Designing a nanobody against the toxin RelE

This site on the bacterial addiction module toxin RelE poses a problem of mixed chemistry. Nonpolar side chains sit among charged ones, so a binder must cover greasy surface without stranding polar groups away from water. All structures and binding outcomes here are computed predictions, and none comes from an assay.

Target sequence: MIDMDFKIVYYKDNSGELPVEEFLIRLRRTNNPLAGQAFKGIEKLRNRAYHREPLSKYLEPGLWELRIQAGNNILRVIYTFVKGQVIILLHVFAKKQQKTPVGELEIARKRLRELKEREKL

Starting nanobody: QVQLVESGGGLVQAGGSLRLSCAVSGRTLRDYNMGWFRQAPGKEREFVAGINGNDGSTYVADSAKGRFTISRDNAKNSVYLQMDSLKPEDTALYYCAADRAYGRDFGFFEGYMDYWGQGTQVTVSS

Backbone model:
Amino acid sequence: MIDMDFKIVYYKDNSGELPVEEFLIRLRRTNNPLAGQAFKGIEKLRNRAYHREPLSKYLEPGLWELRIQAGNNILRVIYTFVKGQVIILLHVFAKKQQKTPVGELEIARKRLRELKEREKL
Amino acid sequence: QVQLVESGGGLVQAGGSLRLSCAVSGRTLRDYNMGWFRQAPGKEREFVAGINGNDGSTYVADSAKGRFTISRDNAKNSVYLQMDSLKPEDTALYYCAADRAYGRDFGFFEGYMDYWGQGTQVTVSS
């Protein structure tokens, strides 16, 4: 086996903006420890051993959740797998409660649909 | 602003070789993920090969694996596509494309590329 690492790609919308990356860059200024944990967690996703509990959680067909915590701060990154060992980071949000809010899931679903149509995944 | 200019296309016999060049101006090549895409008549544009700006790692589409090699020369601010063992089905207009490489892996998706060249024609005869 030559390489088992996954590539990490940020979602890019139709206007060329990268909302997940932008969120994490802003977070670096406002909560540096949490941003550091988020980047470390994202790097771990390159290894398939981390595509499971406790770091990752399956949500529904096409959607997975990366779980980040630093002290009392909780962050979630919703991501998807595409062919060629690629992970696309679809959405990021701060979590104030145990369950993923329905609105955050819907953002990720919409972005996945847009990518499938735009990029013919 | 980035400008991309492809060159090196032409007519070649099946089994032959061509080397495409993409000259990058306006910005340093190291800041960009670079890719080659191609479009045959009546078909959608498809990914051929790419190179990450920050670490130089490469990816080649399955249809070209083993036959095509992407490389770059930072001193000349240029990206190259070496095409060997060419087949008639490789006939297409070949485009160089760029996406800002700020710490990200190369996304081989057409819709991620911010800048495109005008293309260079490759025609492979039997």
């Amino acid at each position: 086996m030559i390489d088992m690492d996954f590539k990490i790609v940020y979602y890019k919308d139709n206007s060329g903006e990268l909302p997940v990356e932008e969120f994490l860059i802003r977070l670096r200024r406002t909560n540096n420890p949490l941003a550091g944990q988020a980047f470390k967690g994202i790097e771990k996703l390159r290894n398939r051993a981390y595509h499971r509990e406790p770091l990752s959680k399956y949500l529904e067909p096409g959607l997975w959740e990366l779980r980040i915590q630093a002290g009392n701060n909780i962050l979630r990154v919703i991501y998807t797998f595409v062919k060629g060992q690629v992970i696309i980071l679809l959405h990021v949000f701060a979590k104030k409660q145990q369950k993923t809010p329905v609105g955050e899931l819907e953002i990720a679903r919409k972005r996945l649909r847009e990518l499938k149509e735009r990029e013919k995944l | 602003q980035v400008q991309l200019v492809e060159s090196g296309g032409g007519l070649v016999q099946a089994g032959g070789s061509l080397r495409l060049s993409c000259a990058v101006s306006g910005r340093t090549l190291r800041d960009y993920n670079m890719g080659w895409f191609r479009q045959a008549p009546g078909k959608e544009r498809e990914f051929v090969a790419g190179i990450n700006g920050n670490d130089g790692s490469t990816y080649v589409a399955d249809s070209a694996k083993g036959r095509f090699t992407i490389s770059r020369d930072n001193a000349k601010n240029s990206v190259y596509l070496q095409m060997d063992s060419l087949k008639p089905e490789d006939t297409a207009l070949y485009y160089c494309a760029a996406d800002r490489a700020y710490g990200r892996d190369f996304g081989f998706f057409e819709g991620y590329m911010d800048y495109w060249g005008q293309g260079t024609q490759v025609t492979v005869s039997s």

Numbering is sequential along each chain and follows no antibody scheme. Target residues are marked as RelE's, and all others are the nanobody's. Each mutant is compared with its parent, the best design so far.

Q: What does E110S+G111L in CDR3 do?

A: It is expected to reduce affinity greatly. In the parent, both positions hydrogen-bond through their backbones to RelE Glu119. The mutant has no reliable pose; leucine may crowd this close approach, but the two effects cannot be separated.

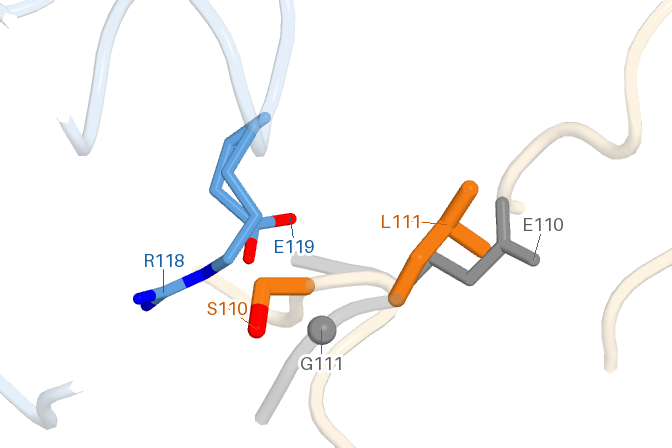
E110S+G111L overlaid on the parent's pose near RelE Arg118 and Glu119, with old side chains gray, new ones orange and target residues blue. Throughout, dashed lines are the polar contacts of just the one model drawn; the text goes by what most predictions agree on, which may be fewer bonds.

Q: How does R104H+F109L+Y112E in CDR3 fare?

A: A large loss of affinity is predicted. Arg104 pairs with RelE Glu21, Phe109 lies against RelE Val82, Ile88, Glu119 and Leu121, and Tyr112 hydrogen-bonds to the backbone of RelE Tyr10 and Lys12. With all three replaced, the nanobody cannot be placed confidently.

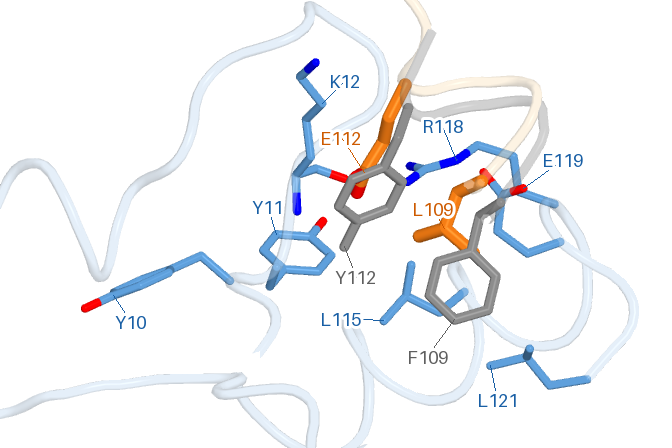
F109L and Y112E overlaid on the parent's pose near RelE Tyr10, Lys12 and Leu121.

Q: What follows from F106L in CDR3?

A: Affinity is expected to fall sharply. Phe106 only grazes RelE Lys7 and Val9, and leucine just the latter. However, Arg104 loses its packing against RelE Leu18, and Asp105 against RelE Ile8, suggesting a shift in the loop.

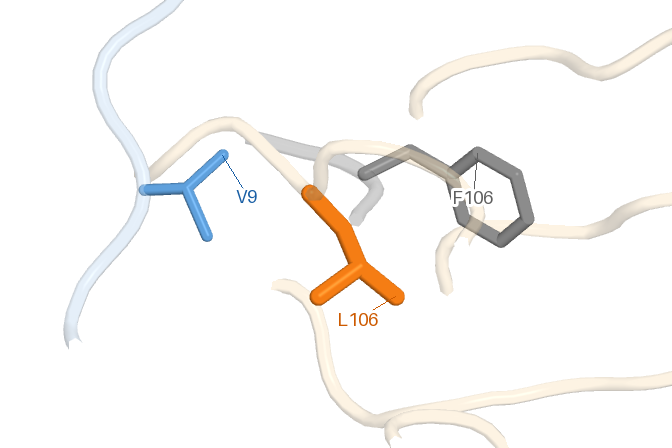
F106L beside RelE Val9.

Q: What about Y102R+F108L in CDR3?

A: The pair is expected to reduce affinity. Position 102 brushes RelE Glu21 either way, while Leu108 keeps phenylalanine's contact with RelE Val86 and adds RelE Lys7. These contacts do not explain the loss.

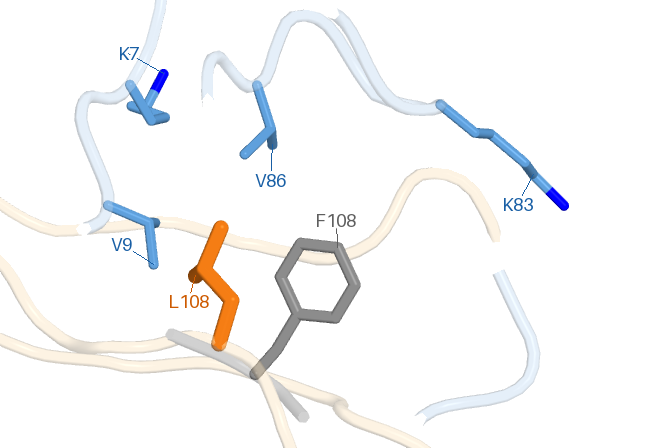
F108L near RelE Lys7 and Val86.

Q: How does D114E in CDR3 affect binding?

A: Predicted affinity drops. Asp114 forms a salt bridge with RelE Lys12, whereas glutamate finds no lasting partner. The charge is unchanged, so the extra length may fit poorly.

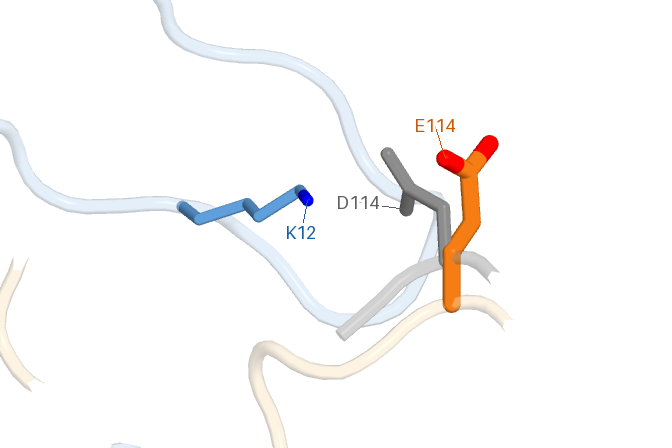
D114E near RelE Lys12.

Q: What comes of R104T+Y112V in CDR3?

A: It is expected to reduce affinity severely. The parent's arginine reaches RelE Tyr10, Leu18 and Glu21, and its tyrosine rests on RelE Val9 and Lys12. Two short, branched replacements probably cannot span those distances, and no dependable pose emerges.

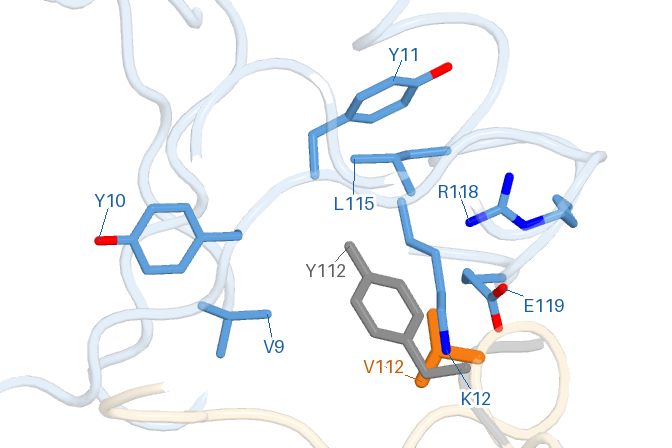
Y112V overlaid on the parent's pose near RelE Val9, Tyr10 and Lys12.

Q: What happens with N52D+D99E+F106P, spanning CDR2 and CDR3?

A: This mutant is expected to enhance affinity greatly and becomes the parent. Position 52 has no stable target contact before or after, and the salt bridge from position 99 to RelE Lys12 fades to a light touch. Pro106 gains a backbone hydrogen bond to RelE Lys7. Proline's rigidity may help shape the loop, though no single mutation can be credited.

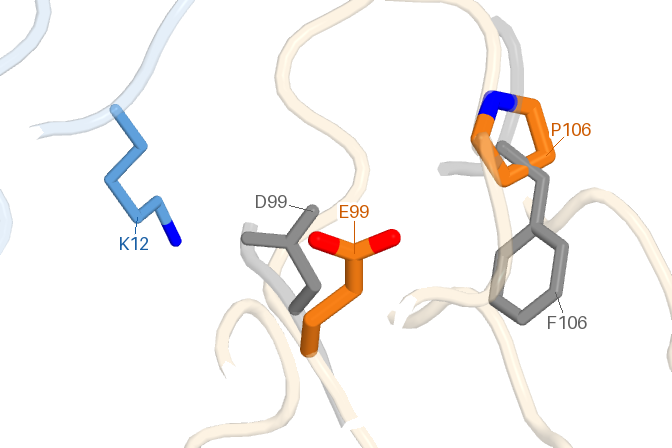
F106P and D99E, shown with RelE Lys12.

Q: How does D31S+R104L, in CDR1 and CDR3, compare?

A: Predicted affinity rises, and both mutations carry forward. Position 31 has no steady partner on RelE either way. Leu104 gives up arginine's salt bridge to RelE Glu21 and settles against RelE Ile8, Tyr10 and Ile42, a patch that plausibly suits a nonpolar side chain. Tyr102 also gains packing against RelE Tyr10 and Leu18, and framework Glu44 a salt bridge to RelE Lys120, so the gain may have several sources.

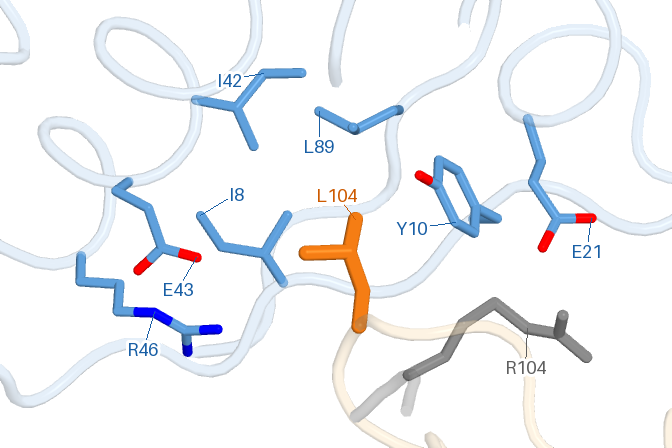
R104L among RelE Ile8, Tyr10, Glu21 and Ile42.

Q: What does Y112H in CDR3 do?

A: It is expected to reduce affinity. Histidine gains contact with RelE Tyr11 and a hydrogen bond to RelE Arg118. It loses tyrosine's packing against RelE Val9 and Leu115 and its side-chain hydrogen bonds to the target backbone, which apparently matter more.

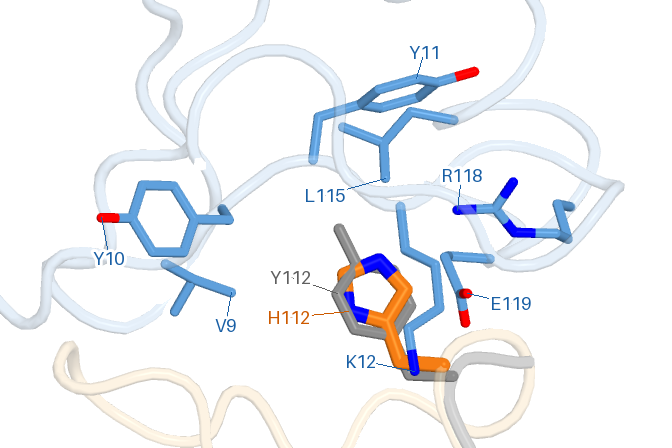
Y112H near RelE Val9, Tyr11, Leu115 and Arg118.

Q: What about L104Y in CDR3?

A: Lower affinity is predicted. Tyrosine keeps leucine's contacts with RelE Ile8, Tyr10 and Ile42 and adds RelE Leu89. The contacts alone do not explain the decline, though the bulkier, more polar ring may fit less comfortably.

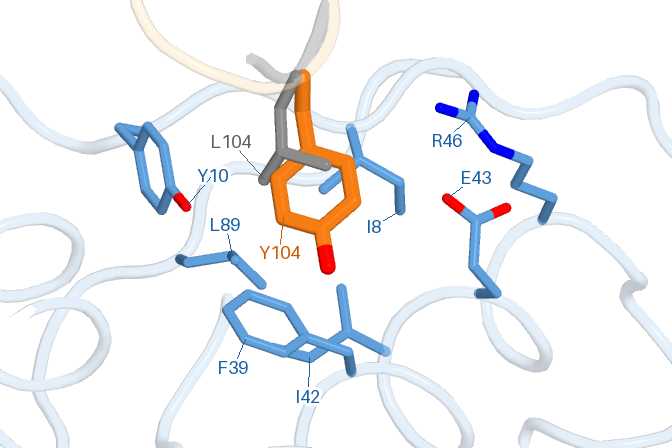
L104Y among RelE Ile8, Tyr10, Ile42 and Leu89.

Q: How does Y102S in CDR3 fare?

A: It is expected to enhance affinity and becomes the parent. Serine stays against RelE Tyr10 but lets go of RelE Leu18. Meanwhile, Gly103 gains a backbone hydrogen bond to RelE Glu21, and Asp105 regains its packing against RelE Ile8. The smaller side chain may let the loop settle closer.

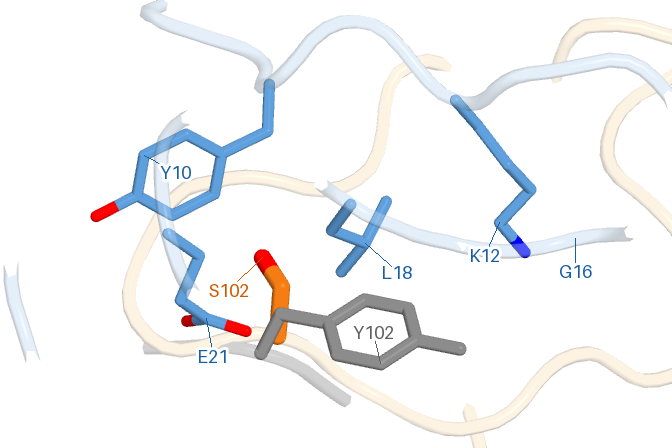
Y102S near RelE Tyr10, Leu18 and Glu21.

Q: What follows from S102N+F109H in CDR3?

A: Computed affinity falls steeply. In the parent, Ser102 touches RelE Tyr10, and Phe109 covers RelE Ile88, Glu119 and Leu121. The mutant's placement is uncertain. Polar histidine may suit that largely greasy patch poorly, but asparagine could also contribute.

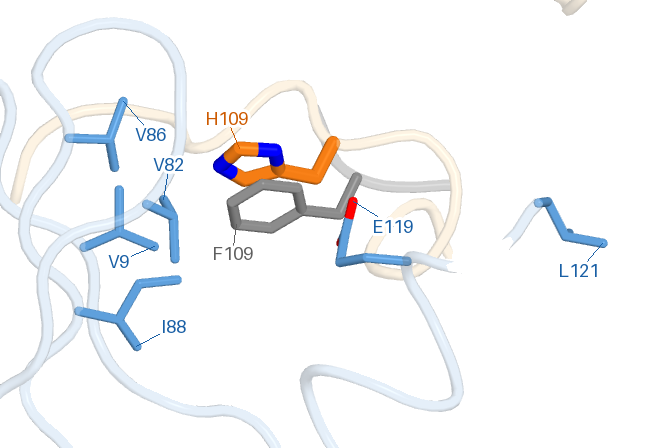
F109H overlaid on the parent's pose near RelE Ile88, Glu119 and Leu121.

Q: What is the effect of L104A+F109L+G111S in CDR3?

A: Together they are expected to reduce affinity. Ala104 no longer reaches RelE Ile8 or Ile42, Leu109 loses RelE Ile88 and Leu121, and Tyr112 slips off RelE Leu115. Ser111 adds hydrogen bonds to RelE Arg118 and Glu119, which seemingly cannot repay the lost nonpolar packing.

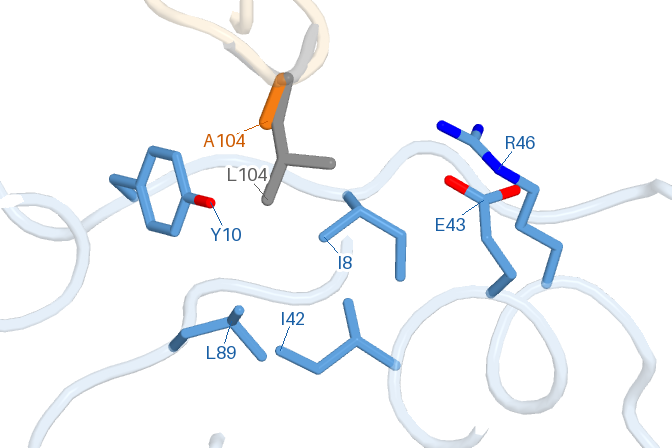
L104A near RelE Ile8, Tyr10 and Ile42.

Q: How does D114N in CDR3 affect binding?

A: Predicted affinity is essentially unchanged, and the parent stays. The salt bridge to RelE Lys12 becomes a glancing contact. That bridge therefore seems to contribute little, and its loss alone is unlikely to explain the D114E result.

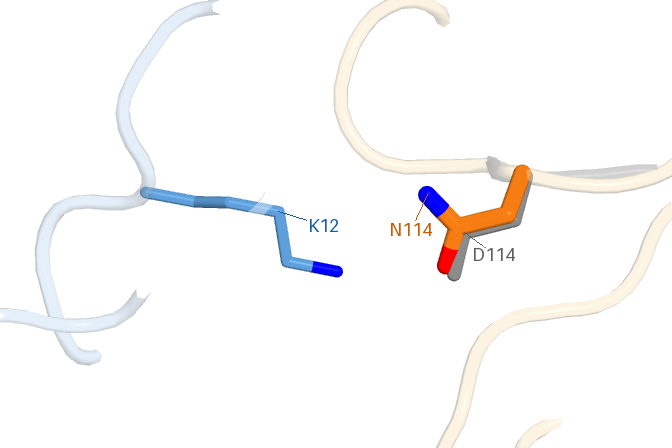
D114N beside RelE Lys12.

Q: What happens with G111K in CDR3?

A: This mutation is expected to reduce affinity greatly. Lysine keeps the backbone hydrogen bond to RelE Glu119 and adds packing against RelE Arg118 and Glu119. However, Glu110 loses its own backbone bond to RelE Glu119, and Asp105 its packing against RelE Ile8. A long side chain here probably displaces the loop.

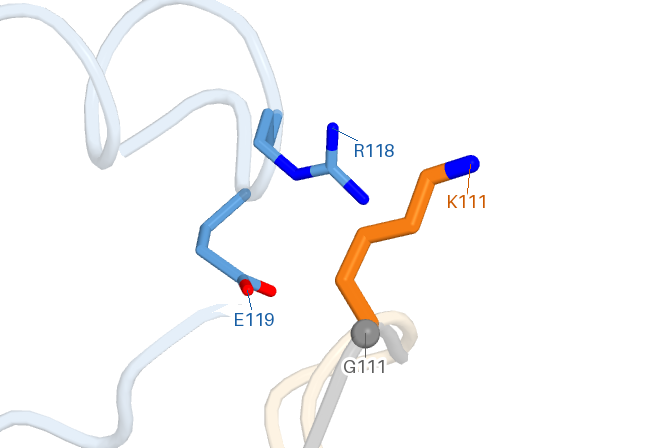
G111K beside RelE Arg118 and Glu119.

Q: What comes of D105S+G107D+G111L in CDR3?

A: Much weaker binding is predicted. In the parent, Asp105 hydrogen-bonds to the backbone of RelE Ile8 and pairs with RelE Arg46, Gly107 skims RelE Lys7 and Val9, and Gly111 bonds to RelE Glu119. The mutant has no trustworthy pose, perhaps because it loses both that charge pair and two flexible glycines.

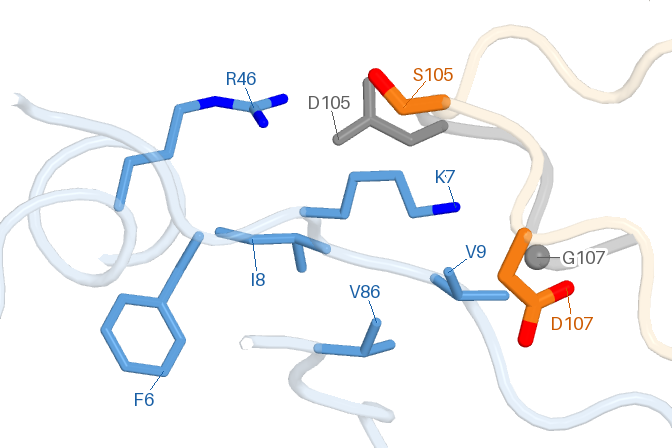
D105S and G107D overlaid on the parent's pose near RelE Lys7, Ile8, Val9 and Arg46.

Q: How does G103Y+L104M+Y112W in CDR3 compare?

A: It is expected to reduce affinity sharply. Tyr103 adds packing against RelE Glu21, Met104 reaches RelE Phe39, and Trp112 spreads onto RelE Tyr11, Ile88 and Glu119. Yet the hydrogen bonds of the Tyr112 side chain vanish, and Phe109 and Glu110 lose their hold on RelE Glu119. Broader contact apparently does not compensate.

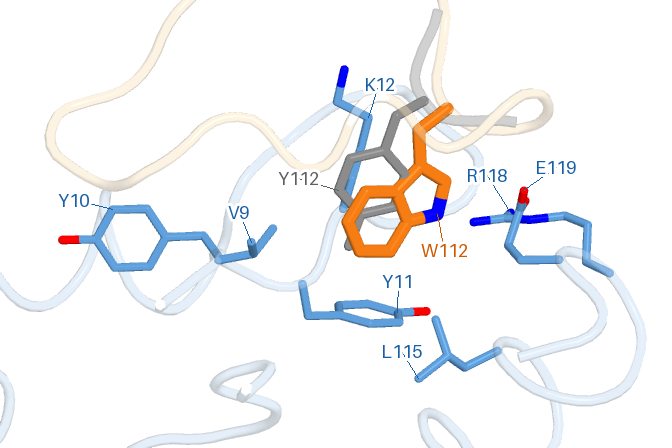
Y112W among RelE Val9, Tyr10, Lys12 and Glu119.

The best design overall is D31S+N52D+D99E+Y102S+R104L+F106P. It has a confidently modelled interface and is expected to bind far more strongly than the starting nanobody.

Final nanobody: QVQLVESGGGLVQAGGSLRLSCAVSGRTLRSYNMGWFRQAPGKEREFVAGIDGNDGSTYVADSAKGRFTISRDNAKNSVYLQMDSLKPEDTALYYCAAERASGLDPGFFEGYMDYWGQGTQVTVSS

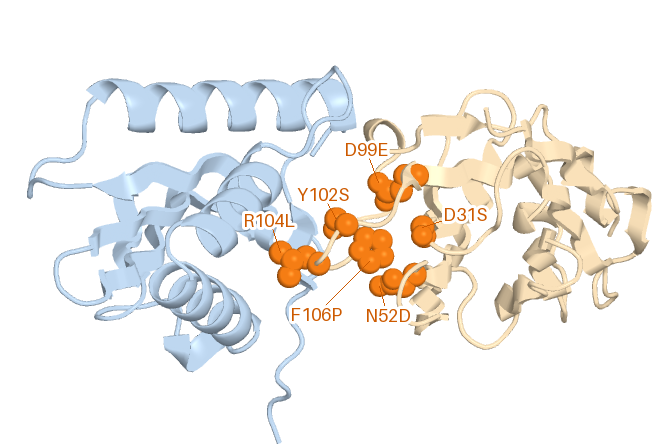
The final complex, with RelE pale blue, the nanobody pale orange and side chains that differ from the start as orange spheres.

For this target, the predictions favor an interface carried by CDR3. They favor a medium-sized nonpolar side chain, Leu104, against RelE Ile8, Tyr10 and Ile42, and the nonpolar ring of Phe109 over RelE Ile88 and Leu121. Tyr112 supplies both packing and hydrogen bonds to the backbone of RelE Tyr10 and Lys12, while the short, acidic Asp105 links RelE Ile8 and Arg46. Small Ser102, rigid Pro106 and flexible Gly111 appear to let the loop lie close, though the evidence for Asp105, Pro106 and Phe109 comes from combined mutations. Position 114 accepts aspartate or asparagine.

The predictions disfavor bulk at 111, leucine at 106, tyrosine at 104, glutamate at 114 and replacing Tyr112, along with added contact that costs the loop its existing hydrogen bonds.